The target is a toprim domain-containing protein from the marine bacterium Thalassolituus, and the sequence below may be only one domain of it. Toprim domains are best known from enzymes that work on DNA, such as topoisomerases and primases.

Target: MTQNAPAYQKLCEQLDDLPGVGPSGARRLAEWLIYQSRAEALAEVLTAAAAEPLCAGCNTTHDVAAECRYCRDSSGRTLTVVANMDDLALLRDAGCRQPVWCLHGELSPSRGIGPSQLNIDAFVSRSREVDSILVATAATVEGRVTADYLIRKSHAPGDTCTLVELLDRYRKSQT

The binder is a 70-residue minibinder built from helices.

Starting design: MNVKKYKEYLENSEPYWDKEDEREYWRLLAERLLRLAEAALRDDDSDLSDEEREEIREFKEFLERYLRRI

The two are predicted to dock like this:
Amino acid sequence: MTQNAPAYQKLCEQLDDLPGVGPSGARRLAEWLIYQSRAEALAEVLTAAAAEPLCAGCNTTHDVAAECRYCRDSSGRTLTVVANMDDLALLRDAGCRQPVWCLHGELSPSRGIGPSQLNIDAFVSRSREVDSILVATAATVEGRVTADYLIRKSHAPGDTCTLVELLDRYRKSQT
Amino acid sequence: MNVKKYKEYLENSEPYWDKEDEREYWRLLAERLLRLAEAALRDDDSDLSDEEREEIREFKEFLERYLRRI
């Protein structure tokens, strides 16, 4: 867009930065939002969703500030850390009843993700409430550095495990 | 290992060293990269060319200097 529409151009740039959205998708989204008058409603929903508290037990969005149902129902003294909601869901569906923390990413200099972007202070606080942590981030350089960082910051001692090993453990125990 | 990518990241990291949490991240990244570089150089069965080995050796030396400074 070469027209003098600076706010519209910033919208296109922000949408282009979304995962899974390229330049043509960003343009289509911007047109839908602006020329079909959807932007105000979406902004209200985004603001409301961003204001919802994170569960102190697992770091996921919850409609109340207290612990979510999964955390209240969890038992055990080892906190398992996973990188994203898909991995969290896999563990819970496999029958994991241990506390689980979702990091929502990994430390990544290329993506500008440092400790402040991953709510590490909340993780550190959570680590005081458990006896140990078990980190199941990816087996990449970034995932391993993230695990090393969490273990170093944790008040409880920590170790690593792969997600596959954890899923196998819980799936076998359900038979 | 993408030596050029990680060397560029580390060379641009110094402005972030004032915050201890950021500094700790950069130290851990450099330490892990150093271990990977050392392992690659020890692997007699690797498919690395002479140019690739020299690039990794230079990167290892860079990482050692980096870790002394940070």

Every structure and binding effect here is computed, not measured, and would need experiments to confirm it.

The site on the target combines a proline-rich stretch, from Leu107 to Ser116, with a helix running from Val141 to Lys153. The stretch offers mostly greasy and small surfaces. The helix offers two valines, then a charged run: Glu142, Arg144, Asp148, Arg152 and Lys153, with Tyr149 among them. The binder meets this site with helix 1 and, above all, helix 2. Each round tests one or two substitutions on the baseline, the best design so far.

## Round 1: positions 6 and 22

The substitutions are Y6N and E22L. In the starting design, the binder's Tyr6 (helix 1) rests against the target's Val141 and hydrogen-bonds to Glu142, while the binder's Glu22 (helix 2) only grazes Gly114 and Pro115. Predicted effect on affinity, Y6N with E22L: none expected. The baseline stays. Asn6 has no steady contact, but Leu22 now sits against the target's Pro109. A plausible reading is that new greasy contact offsets what Tyr6 gave up, though the pair cannot be separated.

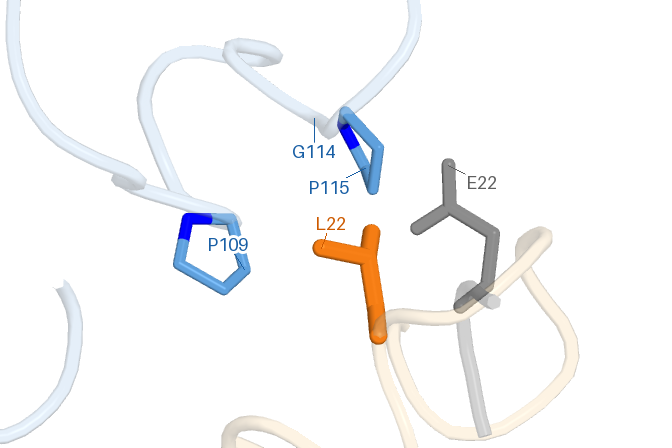
Close-up of E22L with the target's Pro109, Gly114 and Pro115; old side chain gray, new one orange, target residues blue. Only one of the repeated predictions is pictured each time, with dashes for its possible hydrogen bonds; a bond that most other predictions lack is treated as absent in the text.

## Round 2: positions 9 and 28

A change is made to the binder: Y9H and L28E. Tyr9 (helix 1) touches the target's Ser110, and Leu28 (helix 2) lies against Asp148 and Tyr149. The predicted outcome for binding is a decline, and the baseline stays. The model gives no reliable placement for either new side chain. Glu28 would probably bring a negative charge towards the target's Asp148, but the share of each substitution is unknown.

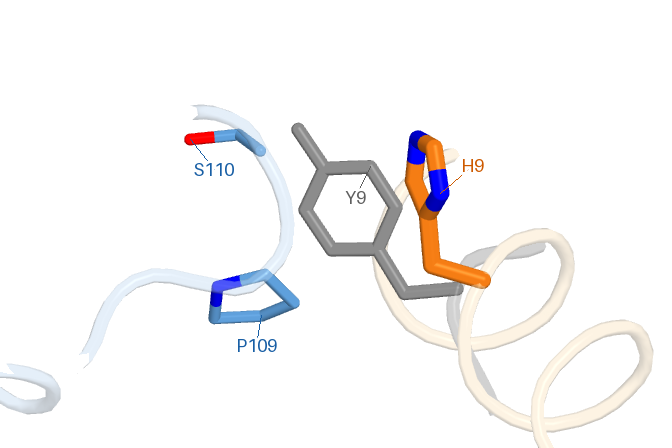
Close-up of Y9H, laid onto the earlier design's pose, with the target's Pro109 and Ser110.

## Round 3: position 32

R32E is tested alone. The binder's Arg32 (helix 2) lies over the target's Arg144 and Val145; it pairs with Asp148 but crowds the like-charged Arg144. With R32E in place, the binder is predicted to bind the target better, and R32E joins the baseline. Glu32 keeps the contact with Arg144 and Val145 and forms a salt bridge with Arg144, at the price of sitting near Asp148. Nearby, the binder's Glu31 picks up a salt bridge with Arg152 as Glu24 loses its own. The likely gain is an opposite charge facing Arg144.

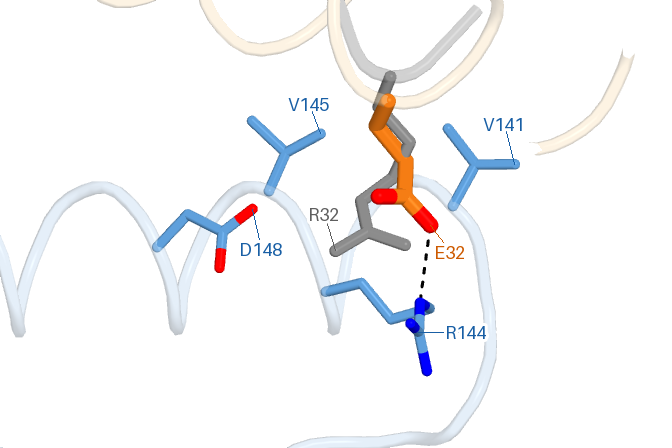
Close-up of R32E with the target's Val141, Arg144, Val145 and Asp148.

## Round 4: position 33

L33K is also tested alone. The binder's Leu33 (helix 2) covers the target's Val141. Predicted effect on affinity, L33K: strongly detrimental. The baseline stays. Lys33 has no reliable modelled placement, so its new contacts cannot be read. The probable reason is polarity: a charged side chain is a poor partner for a valine.

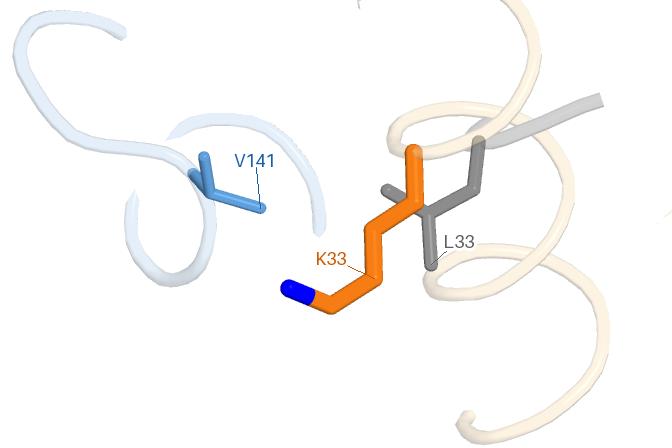
Close-up of L33K with the target's Val141.

## Round 5: positions 25 and 32

A change is made to the binder: Y25F and E32Q. Tyr25 (helix 2) nestles among the target's Leu107, Pro109 and Val145, and Glu32 holds its salt bridge with Arg144. The predicted outcome for binding is a decline, so neither is kept. No dependable pose emerges for either new residue. Glutamine is neutral and cannot form the salt bridge, which may contribute, but the loss of Tyr25's hydroxyl is tested in the same step.

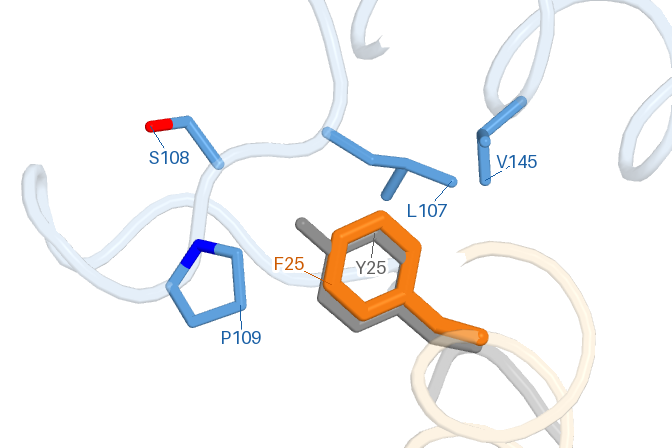
Close-up of Y25F with the target's Leu107, Ser108, Pro109 and Val145.

## Round 6: positions 6 and 21

The substitutions are Y6D and D21N. Tyr6 still meets the target's Val141 and Glu142; Asp21, at the start of helix 2, touches Pro115 and forms a salt bridge with Lys153. With both in place, the binder is predicted to bind the target worse, and the baseline stays. The new side chains cannot be placed with confidence. Both changes look unfavorable on charge: Asp6 would face an acidic Glu142, and Asn21 cannot pair ionically with Lys153.

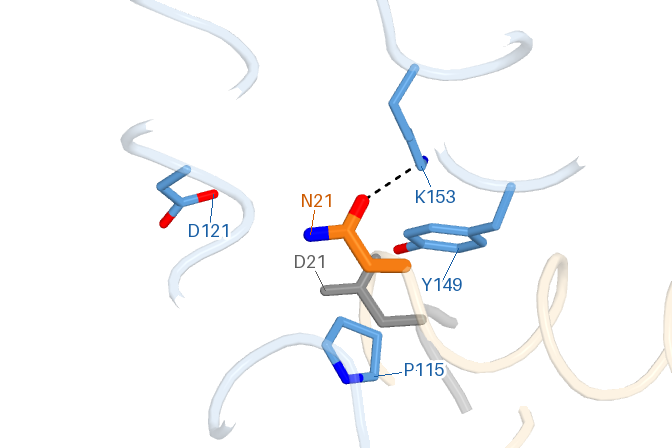
Close-up of D21N with the target's Pro115, Asp121, Tyr149 and Lys153.

## Round 7: positions 25 and 35

Y25F returns, now with R35L. Tyr25 has the same greasy surroundings as before, and the binder's Arg35 (helix 2) sits near the like-charged Arg144 of the target. Predicted effect on affinity, Y25F with R35L: detrimental. The baseline stays. Neither new residue has a trustworthy pose. Removing Arg35's charge might have been expected to ease the crowding, so the suspicion falls on Y25F, present in both losing pairs, though it has not been tested alone.

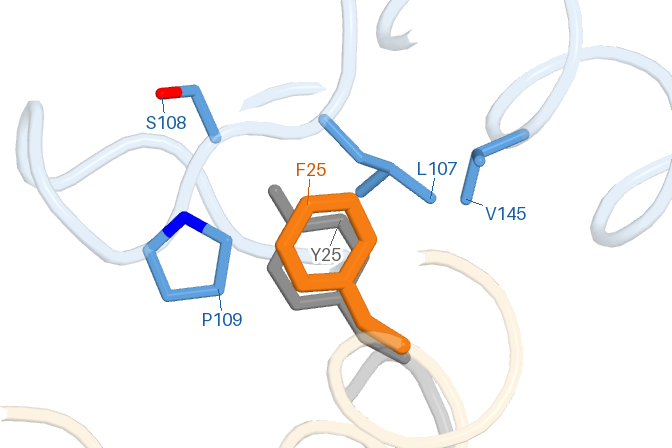
Close-up of Y25F with the target's Leu107, Ser108, Pro109 and Val145.

## Round 8: positions 9 and 33

A change is made to the binder: Y9F and L33A. Tyr9 now touches the target's Pro109 as well as Ser110, and Leu33 covers Val141. The predicted outcome for binding is a large decline, and the baseline stays. The model settles on no clear position for either residue. Alanine is still greasy but much smaller than leucine, so it probably leaves Val141 poorly covered; Y9F remains an untested partner in the loss.

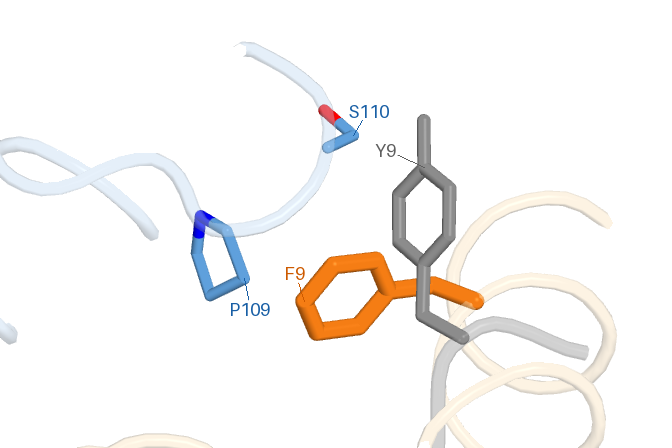
Close-up of Y9F with the target's Pro109 and Ser110.

## Round 9: positions 7 and 9

Y9F appears again, this time with K7R. Lys7 (helix 1) has no steady contact with the target; Tyr9 lies against Pro109 and Ser110. With both in place, the binder is predicted to bind the target better, and both join the baseline. Phe9 keeps both of Tyr9's contacts, and the binder's Tyr25 gains one with Tyr149. It seems the ring matters more than the hydroxyl at position 9. This also shifts suspicion for the previous round towards L33A.

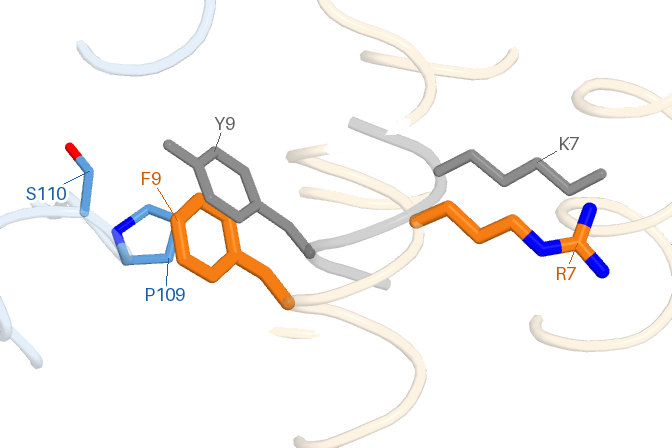
Close-up of Y9F and K7R with the target's Pro109 and Ser110.

## Round 10: positions 38 and 65

The substitutions are E38R (helix 2) and R65E (helix 3). Neither original residue has a steady contact with the target. Predicted effect on affinity, E38R with R65E: detrimental. The baseline stays. The new residues make no contact either, and the one visible change is that Tyr25 loses its touch on the target's Tyr149. The contacts do not explain why two distant charge reversals should cause this.

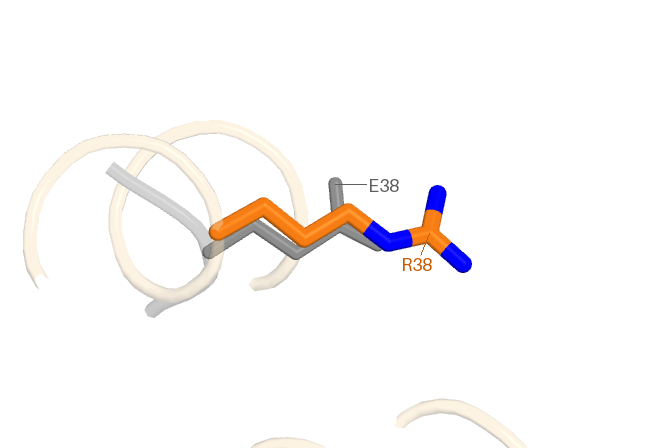
Close-up of E38R, where no target residue is close enough to be drawn.

## Round 11: positions 17 and 60

A change is made to the binder: W17P (helix 1) and K60R (helix 3). Both positions lack steady target contacts. The predicted outcome for binding is a large decline, so the baseline stays. Tyr6 loses its contact with the target's Val141, while Tyr25 gains one with Pro109. K60R keeps the charge, whereas proline fits poorly within helices, so W17P may disturb the binder's own shape; the pair does not prove it.

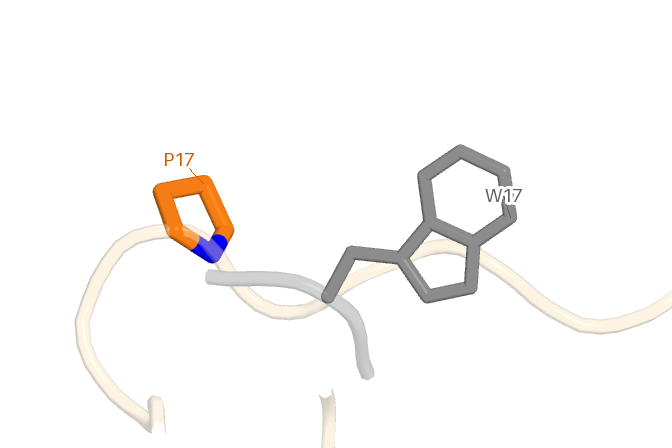
Close-up of W17P, with the old binder laid onto the new pose and no target residue close enough to be drawn.

## Round 12: positions 5 and 8

The substitutions are K5M and E8R, both in helix 1. Neither Lys5 nor Glu8 has a steady contact with the target. With both in place, the binder is predicted to bind the target better, and both join the baseline. Met5 just reaches the target's Ser110; Arg8 touches nothing steadily. So slight a contact hardly accounts for the gain, and the cause stays open.

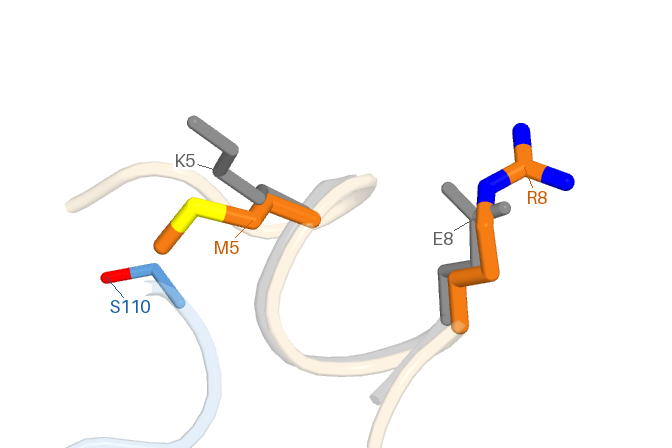
Close-up of K5M and E8R with the target's Ser110.

## Round 13: positions 25 and 29

The substitutions are Y25I and L29I. Tyr25 now lies among the target's Leu107, Pro115, Val145 and Tyr149 and hydrogen-bonds to the backbone of Ser108. Leu29 (helix 2) sits against Pro109 and Val145. Predicted effect on affinity, Y25I with L29I: strongly detrimental. The baseline stays. Ile29 keeps both contacts. Ile25 keeps much of the greasy contact but loses Val145 and the hydrogen bond, which isoleucine cannot make. Asp21's salt bridge with Lys153 goes too. The missing polar group is a likely factor.

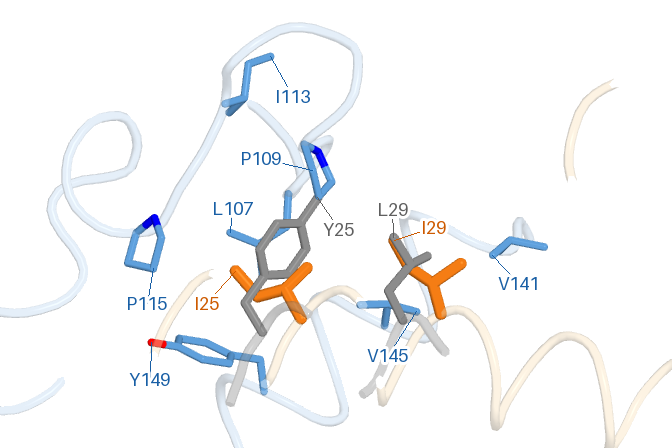
Close-up of Y25I and L29I with the target's Leu107, Pro109, Ile113, Pro115, Val141, Val145 and Tyr149.

## Round 14: positions 29 and 33

A change is made to the binder: L29I and L33T. Leu29 meets the target's Pro109 and Val145, and Leu33 meets Val141. The predicted outcome for binding is a large decline, and the baseline stays. No reliable pose is available for either. Threonine is smaller and more polar than leucine, probably a poorer cover for Val141, but L29I may share the blame.

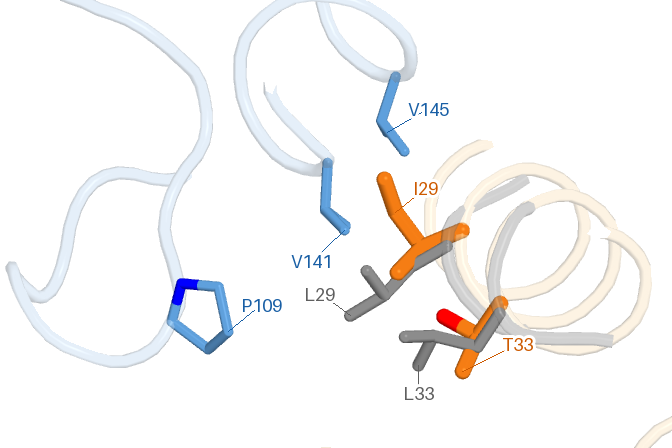
Close-up of L29I and L33T, laid onto the earlier design's pose, with the target's Pro109, Val141 and Val145.

## Round 15: positions 22 and 24

The substitutions are E22G and E24S, both in helix 2. Glu22 touches the target's Pro115; Glu24 lies against Tyr149 and forms a salt bridge with Arg152. With both in place, the binder is predicted to bind the target worse, and the baseline stays. Gly22 touches nothing steadily. Ser24 keeps Tyr149 but offers Arg152 only a hydrogen bond, and Tyr25 loses its bond to Ser108's backbone. Losing Glu24's negative charge beside a basic residue probably hurts.

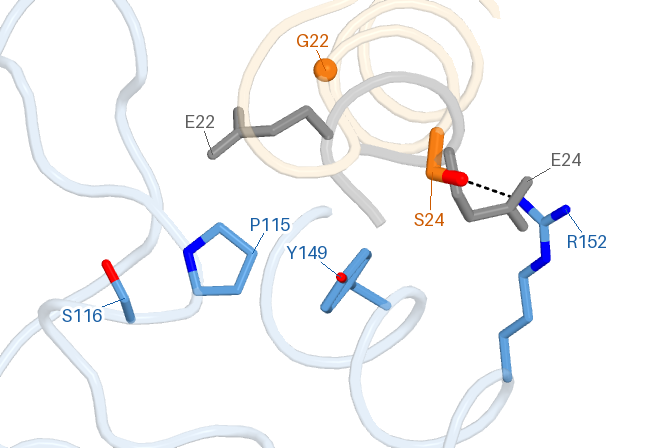
Close-up of E24S and E22G with the target's Pro115, Ser116, Tyr149 and Arg152.

## Round 16: positions 19 and 56

The substitutions are K19T, in the loop before helix 2, and I56A, in helix 3. Neither original residue has a steady contact with the target. Predicted effect on affinity, K19T with I56A: beneficial. Both join the baseline. The new residues make no contact themselves; Glu32 gains one with the target's Val141, and Glu22 loses Pro115. These small shifts do not clearly explain the gain.

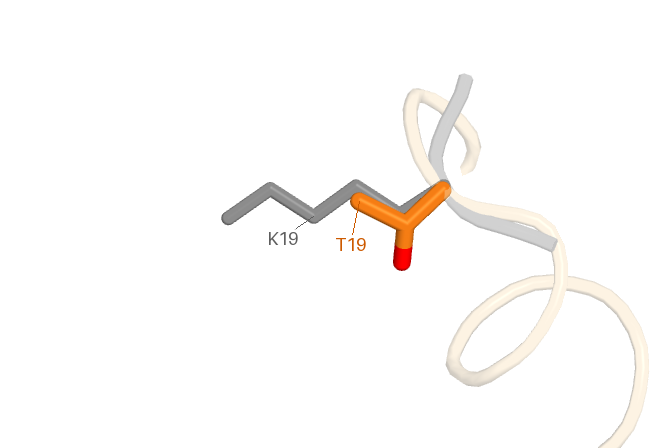
Close-up of K19T, where no target residue is close enough to be drawn.

## The overall best

The baseline after round 16 is the best design of the series, predicted to bind far better than the start. It carries K5M, K7R, E8R, Y9F, K19T, R32E and I56A.

Final design: MNVKMYRRFLENSEPYWDTEDEREYWRLLAEELLRLAEAALRDDDSDLSDEEREEAREFKEFLERYLRRI

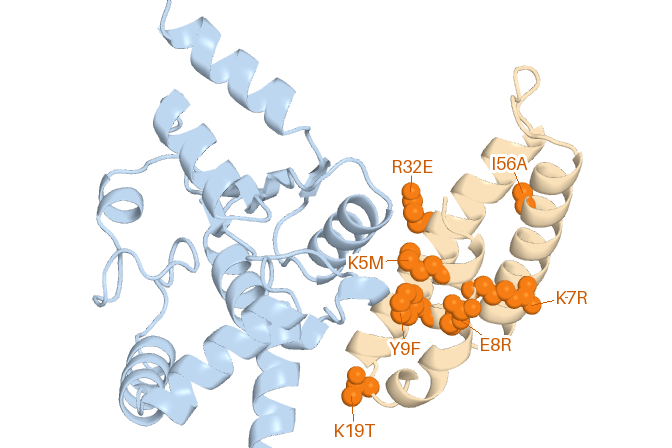
The whole final complex, target pale blue and binder pale orange, with side chains that differ from the start as orange spheres.

## What this target wants from a binder

The predictions favor a helix 2 that is greasy where it meets the target's valines and prolines, and acidic where it meets the basic residues. Position 33 gives the clearest lesson: leucine suits Val141, lysine alone is strongly unfavorable, and alanine and threonine both sit in badly losing pairs. Position 25 favors tyrosine, which combines broad greasy contact with a hydrogen bond to Ser108's backbone; phenylalanine and isoleucine fall every time, though always in company. Leucine at 28 and 29 looks sensible, but its replacements were never tested alone.

Position 32 favors glutamate over arginine, facing Arg144, and that substitution was isolated. Acids at 21 and 24 suit Lys153 and Arg152, with the evidence again coming from pairs. In helix 1, position 9 accepts phenylalanine against Pro109 and Ser110. Position 6 is less settled: asparagine sits in a neutral pair, aspartate in a losing one.

What the predictions advise avoiding is charge or a small side chain over Val141, loss of acids facing the basic residues and, more tentatively, proline at position 17. Residues away from the interface deserve care too, since paired changes there move the prediction both ways for reasons the contacts do not reveal.